The target is an NAD(P)-binding domain-containing protein from Bacteroidota.

Target sequence: MNDKIAILIGATGATGSELLIQLLNDPYFSSVVVLTRRAIDLAHPKLQFHIVDFDNTTSWSHLVKGDVLFSTLGTTLRVAKSTANQFKIDYTYQYQVAKAASDNGVNTYVLVSSYGANENSFFFYPKTKGKLDADVQKLSFKQIHIFRPGILQRQPSKLRPVEKISILIINALNKLGLLMKQKPMPVGLLAEKMILVAKKQDAVKTQIHNLNTIFSI

Starting minibinder sequence: SEEKEEFELLLKILKALYELMNDGSSSSGSSDDDDEAVETLFMIVLDYVKQVYGYSDEQIKEMMEAL

Modelled complex:
């Protein structure tokens, strides 16, 4: 089928920008609807983007219509300036868009979460990610895919210094008894896997894709 | 003991990562992509410490802050 509508939030982030390019080039989708806080410098016949105030739900909730919602919004404390603002971007906006999509009859939801997401954590970041993971599963989507990647590689041919150091530390820990081997995941590969699962129908409503599972999709 | 020395090193790593994550300055010298990688690394090391040493998040946070 080549008439599906993708809805995307987080299109300006590392994963979201790669995902947008792949969605626009995929014949399965006839349209890509982007909700964003900032303008994007991209034009394409399939692209419909809307600059929205996420704090004003009634101004945008009617736009969240289609077949698949891709949710890749996120920030850090440094960018958000406060944990309250980080919570709004990482949790509140994503949940409200997912709720609107569910209410509008969108059948498939695809979320980028994080390794170690845990709604019971005492730490802000894993707790926030875990809370979103848990709450979106309560919505009435037919299919839910939650991706929990580890270290992401943003440059296709080289690791950034922080990525190299992270893998060195992880490999040292693995020598001490962890079974899971971390390897960097290119953002393009993550986007490809997200699109691949979005095209499938499965008897199981919710699938959580941890690092090893993602590579094998 | 060797296990005590390892644990103390891991706490120092967690503290350093936590402080990098909670630096609210836009002039810190790290990029947004670096911030995300630091957050992910913190989560991986935290999970390792919890699995191996059996401490809770609250205990680890308290011990990190006491350093």
């Amino acid at each position: 089928m080549n008439d599906k509508i993708a809805i995307l939030i987080g299109a300006t982030g590392a994963t979201g920008s790669e995902l947008l390019i792949q969605l626009l080039n995929d014949p399965y989708f006839s349209s890509v609807v982007v909700l964003t806080r900032r303008a994007i410098d991209l034009a394409h016949p399939k692209l419909q983007f809307h600059i929205v105030d996420f704090d004003n739900t009634t101004s945008w909730s009617h736009l969240v219509k289609g077949d698949v919602l891709f949710s890749t919004l996120g920030t850090t404390l440094r960018v958000a300036k406060s944990t309250a603002n980080q919570f709004k971007i990482d949790y509140t906006y994503q949940y409200q868009v997912a709720k609107a999509a569910s209410d509008n009859g969108v059948n498939t939801y695809v979320l980028v979460s994080s390794y170690g997401a845990n709604e019971n954590s005492f730490f802000f970041y894993p707790k926030t990610k875990g809370k979103l993971d848990a709450d979106v599963q309560k919505l009435s989507f037919k299919q839910i895919h939650i991706f929990r990647p580890g270290i992401l590689q943003r440059q296709p041919s080289k690791l950034r210094p922080v990525e190299k150091i992270s893998i060195l530390i992880i490999n040292a820990l693995n020598k001490l008894g962890l079974l899971m081997k971390q390897k960097p995941m290119p953002v393009g590969l993550l986007a490809e896997k997200m699109i691949l699962v979005a095209k499938k129908q499965d008897a199981v409503k919710t699938q959580i894709h941890n690092l090893n599972t993602i590579f094998s999709i | 003991s060797e296990e005590k020395e390892e644990f103390e090193l891991l706490l120092k790593i967690l503290k350093a990562l936590y402080e990098l994550m909670n630096d609210g300055s836009s002039s810190s010298g790290s990029s947004d992509d670096d911030d995300e990688a630091v957050e992910t690394l913190f989560m991986i090391v935290l999970d390792y410490v919890k699995q191996v040493y059996g401490y809770s998040d609250e205990q680890i946070k308290e011990m990190m802050e006491a350093l």

All structures and outcomes here are computational predictions, not laboratory measurements.

The first round mutates binder glutamate 36 to isoleucine and isoleucine 60 to proline. Glu36, on helix 2, forms a salt bridge with target Arg154, while Ile60, on helix 3, grazes target Phe123. The variant ranks worse than the parent sequence, the best design so far, and is dropped. It has no reliably predicted placement on the target. Proline may disrupt helix 3, but neither mutation is tested alone.

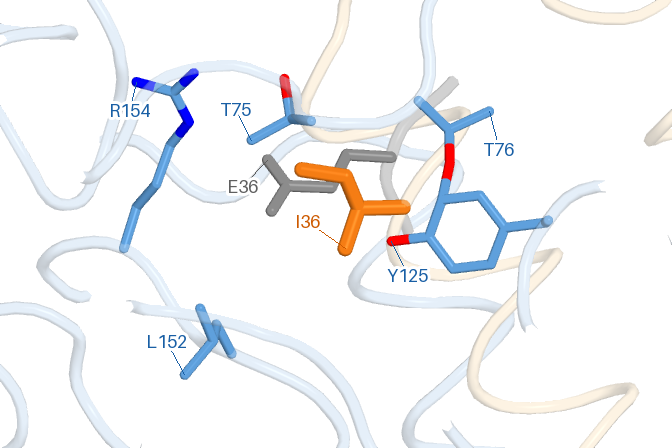
Glutamate 36 to isoleucine, with the old side chain in gray, the new one in orange and target residues, including Tyr125 and Arg154, in blue. In every panel, a dashed line is a polar contact in that particular model; the text follows the consensus of the predictions, so the two can differ.

Round 2 changes serine 31 to alanine and aspartate 35 to glutamine. The backbone of loop residue Ser31 hydrogen-bonds to target Arg78; Asp35 pairs with that arginine and hydrogen-bonds to target Thr76. The ranking is essentially unchanged, so the parent sequence stays. Ala31 rests against Arg78 and Gln35 against Thr76, and binder Asp32 also loses its salt bridge to Arg78. These polar links appear dispensable, perhaps because water competes for them.

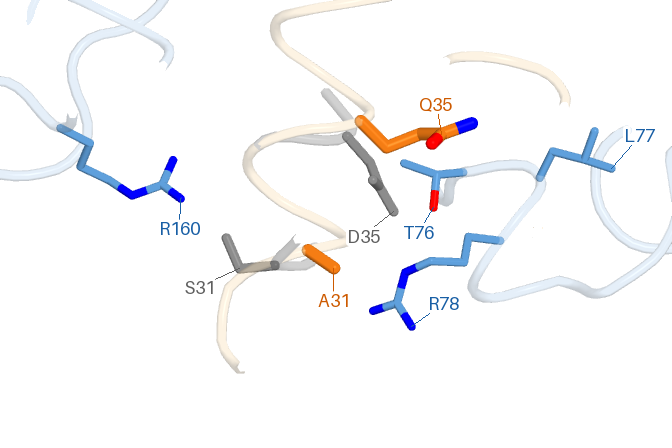
Serine 31 to alanine and aspartate 35 to glutamine, beside target Thr76, Leu77, Arg78 and Arg160.

Round 3 mutates serine 30 to histidine, at a loop position that only brushes target Arg78. The effect is computed to be neutral, and the mutation is not kept. His30 finds no lasting partner and binder Ser31 loses its backbone bond to Arg78, again suggesting that this bond contributes little.

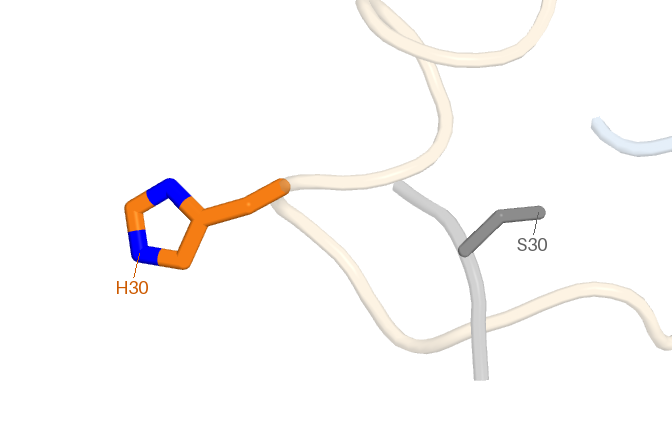
Serine 30 to histidine, with the old binder superimposed on the new pose and no target residue near enough to draw.

In round 4, the mutation is lysine 50 to leucine, on helix 2, where the lysine lightly touches target Asn118. The variant ranks level with the parent sequence and is set aside. Leu50 makes no persistent target contact, so its hydrophobic side chain probably has nothing there to bury against.

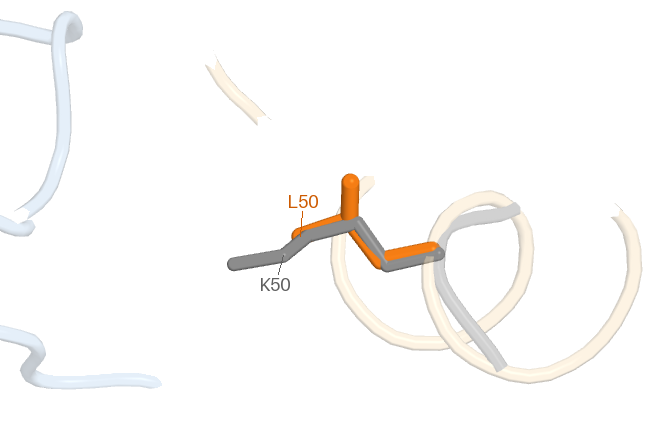
Lysine 50 to leucine, with the old binder overlaid on the new pose and no target residue within drawing range.

Round 5 combines alanine 37 to serine with glutamate 39 to lysine. Ala37 skims target Ile151, Arg160, Val162 and Ser166, and Glu39 lies against target Thr76 and Tyr125. The pair is computed to be unfavorable and is discarded. Ser37 remains peripheral, while Lys39 keeps the Tyr125 contact and hydrogen-bonds to the backbone of target Thr75. The contacts do not readily explain the decline, though added positive charge may suit this arginine-rich region poorly.

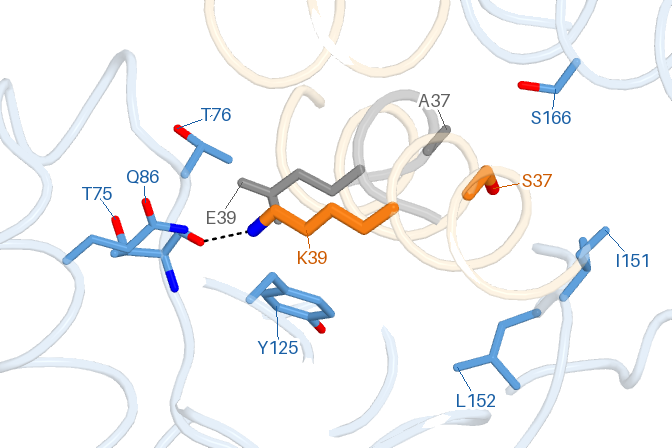
Alanine 37 to serine and glutamate 39 to lysine, with target Thr75, Tyr125, Ile151 and Ser166.

Round 6 introduces tyrosine 18 to phenylalanine and isoleucine 44 to tyrosine. Tyr18, on helix 1, touches target Phe123; Ile44, on helix 2, sits among target Tyr115, Ile151, Ile170 and Gln182. The ranking hardly moves, and the parent sequence stands. Phe18 still meets Phe123, suggesting that the ring suffices. Tyr44 trades Ile151 for target Leu211 and hydrogen-bonds to Gln182, so this site seems to have room for a larger residue.

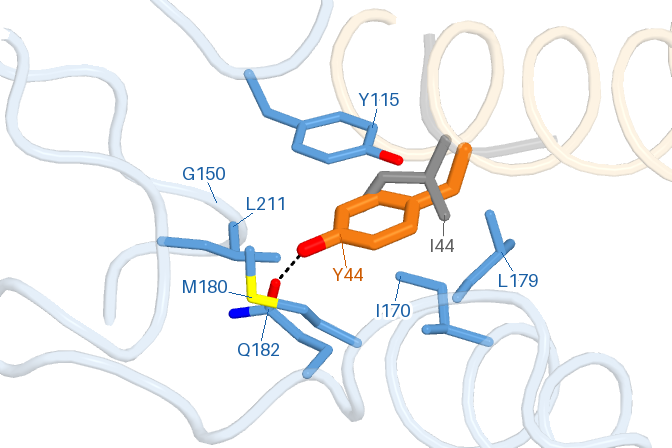
Isoleucine 44 to tyrosine, among target Tyr115, Ile170, Gln182 and Leu211.

Round 7 changes aspartate 34 to methionine and phenylalanine 42 to glutamate, both on helix 2. Asp34 forms a salt bridge with target Arg160 and touches target Val162, while Phe42 leans on target Phe123. This variant ranks far worse and is dropped. No dependable complex is predicted. Losing the ion pair, or replacing an aromatic contact with a charge that is costly to bury, could each be responsible.

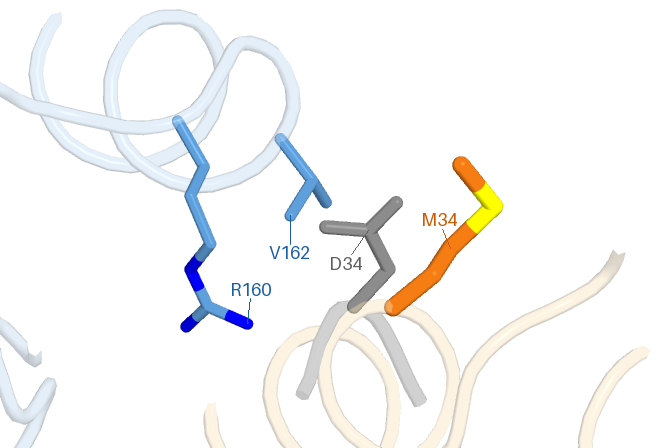
Aspartate 34 to methionine, near target Arg160 and Val162.

Round 8 mutates aspartate 33 to alanine and glutamate 36 to lysine; both original acids form salt bridges with target Arg154. The computed effect is negligible, and neither mutation is carried forward. Ala33 stays against Arg154 and Lys36 contacts target Thr76. Charge pairing with Arg154 thus appears nonessential, which makes proline the likelier cause of the result in round 1.

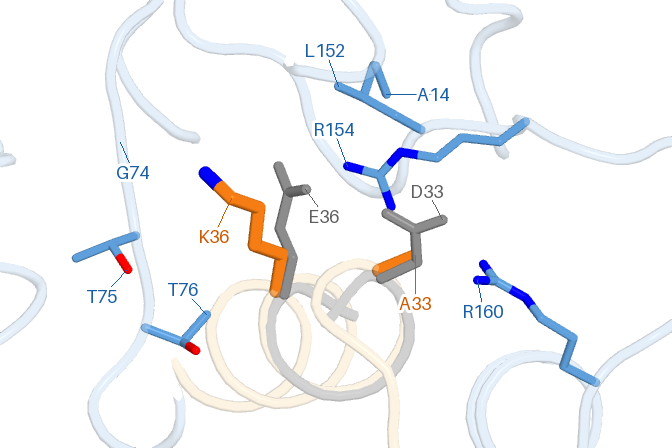
Aspartate 33 to alanine and glutamate 36 to lysine, with target Thr76, Arg154 and Arg160.

Round 9 pairs threonine 40 to valine with methionine 43 to glutamine, midway along helix 2. Thr40 rests on target Gly150 and Ile151, and Met43 on target Gly116, Tyr125 and Pro126. The variant ranks far better and becomes the parent sequence. Val40 keeps the same partners, while Gln43 contacts target Tyr115 and Pro126, and binder Glu36 gains a hydrogen bond to Tyr125. Valine preserves threonine's shape but replaces its hydroxyl with a methyl, plausibly suiting a snug nonpolar site. The gain cannot, however, be assigned to either mutation alone.

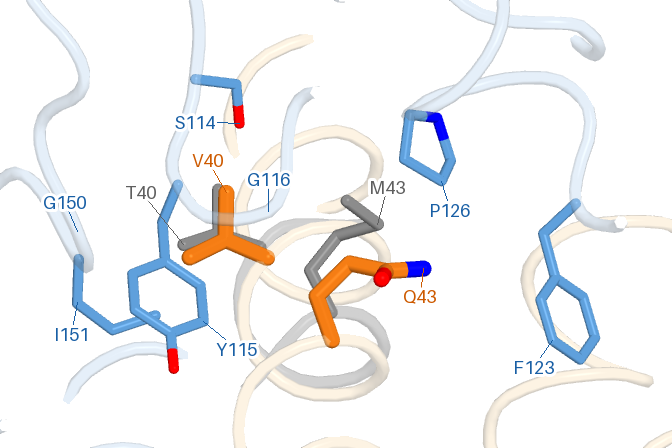
Threonine 40 to valine and methionine 43 to glutamine, against target Tyr115, Pro126, Gly150 and Ile151.

Round 10 changes serine 31 to lysine, where the serine now makes only glancing contact with target Arg78 and Arg160. The mutation is computed to be unfavorable and is not retained. Lys31 has no stable target partner. Since alanine is tolerated here in round 2, repulsion from the nearby arginines is a reasonable explanation.

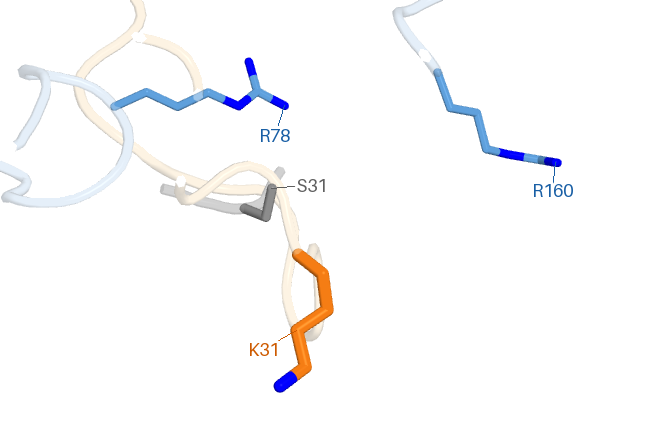
Serine 31 to lysine, near target Arg78 and Arg160.

In round 11, the mutations are glutamate 39 to aspartate and phenylalanine 42 to glutamine. The original residues lie against target Tyr125 and Phe123, respectively. The result ranks far worse, leaving the parent sequence in place. The binder cannot be positioned with confidence. As in round 7, a polar residue replaces Phe42, pointing to a need for its hydrophobic ring, although both rounds include a second mutation.

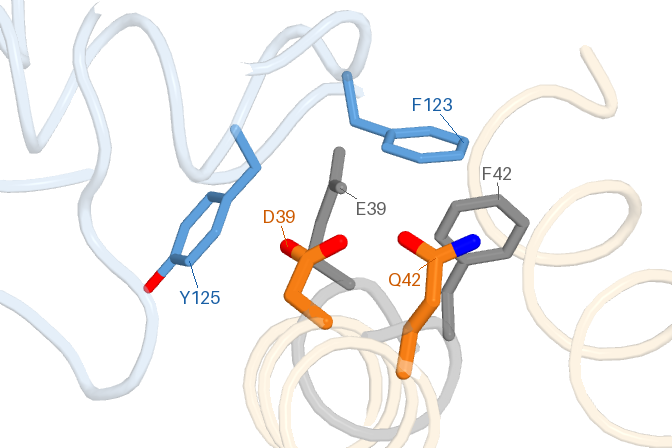
Glutamate 39 to aspartate and phenylalanine 42 to glutamine, with target Phe123 and Tyr125.

Round 12 combines glutamate 39 to serine with aspartate 47 to glutamate. Glu39 touches target Tyr125, and Asp47 hydrogen-bonds to target Tyr115. The pair ranks worse and is discarded. Both new residues still touch their tyrosines, but Glu47 lacks the hydrogen bond, binder Gln43 leaves Tyr115, and binder Glu36 loses its bond to Tyr125. The longer acid may fit poorly, or serine may cover Tyr125 less well.

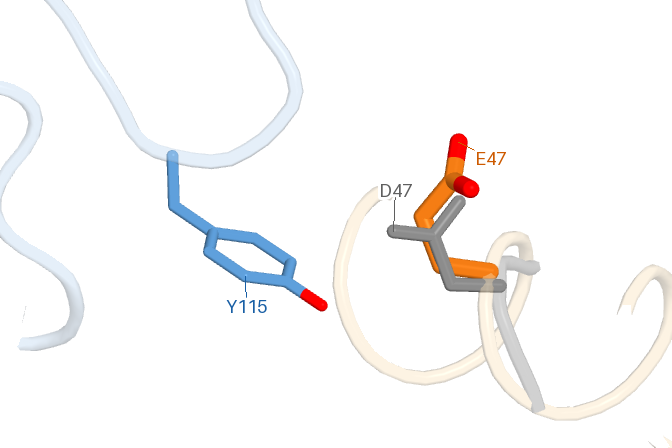
Aspartate 47 to glutamate, beside target Tyr115.

Round 13 mutates aspartate 33 to glutamate and leucine 41 to alanine. Asp33 pairs with target Arg154, while Leu41 presses against Ser166 and Ile169 on a target helix. The combination is computed to be unfavorable and is dropped. The binder shifts: Glu33 meets target Ala14, Ala41 meets target Ile170, and binder Asp34 and Glu36 approach the like charges of target Glu163 and Asp90. Leucine's bulk may help hold helix 2 in register.

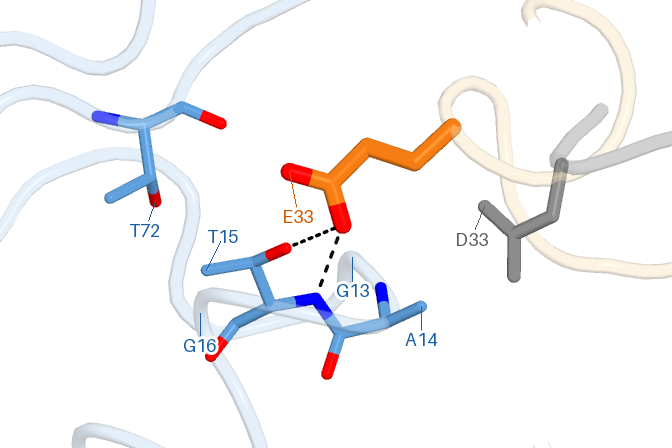
Aspartate 33 to glutamate, with the old binder overlaid on the new pose, near target Gly13, Ala14 and Thr15.

Round 14 introduces valine 40 to methionine and tyrosine 48 to methionine. Val40 sits on target Gly150 and Ile151, and Tyr48 covers target Leu173, Leu176 and Leu178. The variant ranks far worse and is not kept. Met40 leaves Ile151 and extends to target Ser114 and Tyr125, while Met48 exchanges Leu176 for target Leu179. Crowding at position 40 and the loss of a broad ring at 48 are both plausible causes.

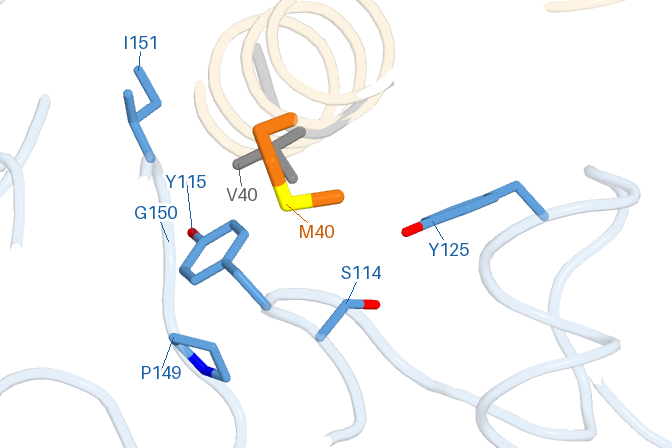
Valine 40 to methionine, among target Ser114, Tyr125, Gly150 and Ile151.

Round 15 changes only valine 40 to leucine, at the contact with target Gly150 and Ile151. This is computed to be strongly unfavorable, so valine stays. Leu40 retains both partners, so the contacts alone do not explain the drop. Together with the threonine and methionine variants, it suggests a site that prefers a compact, nonpolar, beta-branched side chain.

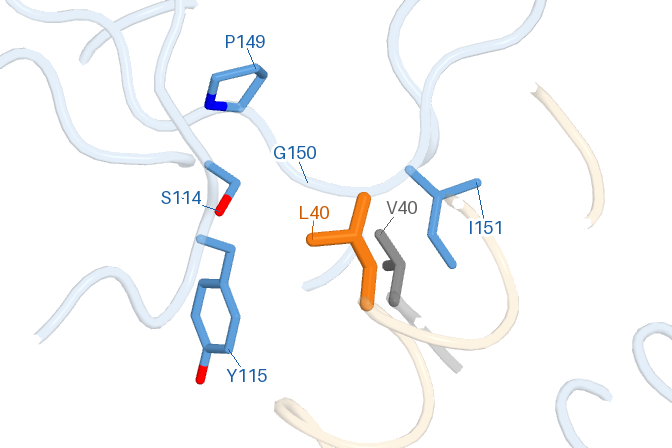
Valine 40 to leucine, with target Tyr115, Gly150 and Ile151.

Round 16 mutates lysine 61 to histidine on helix 3, where the lysine lies against target Phe123. The variant ranks better and is adopted as the parent sequence. His61 contacts both Phe122 and Phe123 of the target, although binder Glu36 loses its hydrogen bond to target Tyr125. A flat, largely uncharged ring probably suits this aromatic pair better than a flexible, charged chain.

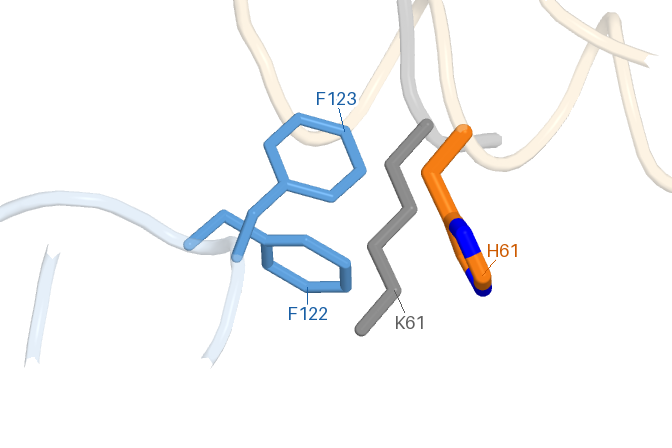
Lysine 61 to histidine, beside target Phe122 and Phe123.

Round 17 pairs aspartate 32 to glutamate with aspartate 57 to glutamate. Asp32 touches target Val79; Asp57 contacts target Phe122 and Phe123 and hydrogen-bonds to the Phe122 backbone. The pair is computed to be favorable, and both mutations are kept. Glu32 adds a hydrogen bond to target Thr75, and Glu57 adds one to target Ser121 while preserving the backbone bond. Greater reach with the same charge may help at either site or both.

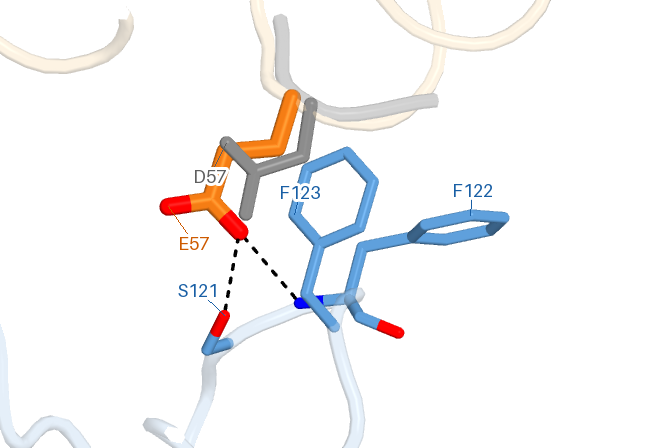
Aspartate 57 to glutamate, with target Ser121, Phe122 and Phe123.

The best design overall carries Glu32, Val40, Gln43, Glu57 and His61. It ranks far better than the starting sequence, and its interface is predicted with confidence.

Final sequence: SEEKEEFELLLKILKALYELMNDGSSSSGSSEDDDEAVEVLFQIVLDYVKQVYGYSEEQIHEMMEAL

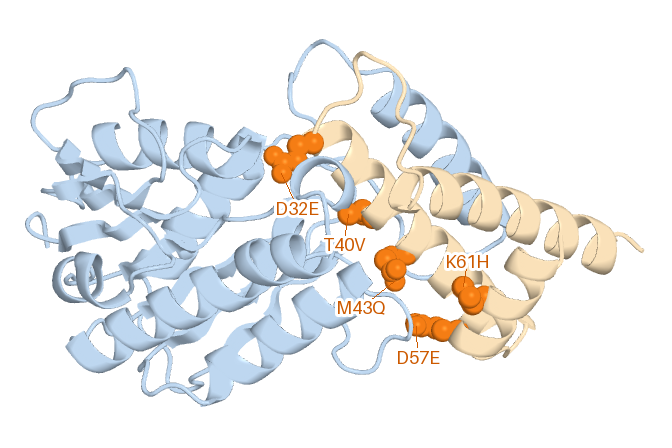
The whole final complex, with the target in pale blue, the binder in pale orange and side chains that differ from the start as orange spheres.

The predictions favor a binder whose helix 2 presents a closely fitted hydrophobic face: compact Val40 on target Gly150 and Ile151, Leu41 on target Ile169, a bulky residue at 44 by target Ile170, and Tyr48 over the target's leucine patch. Beside these, polar Gln43 and the short acid Asp47 engage target Tyr115, and Glu39 meets target Tyr125. Rings at binder positions 18, 42 and 61 suit target Phe123, while glutamates at 32 and 57 reach hydrogen-bond partners at the edges.

The predictions disfavor a longer side chain at binder position 40 and lysine at 31, each shown by a single mutation. Paired mutations give less certain grounds for avoiding polar residues at 42, a small residue at 41, replacements for Glu39 and proline in helix 3.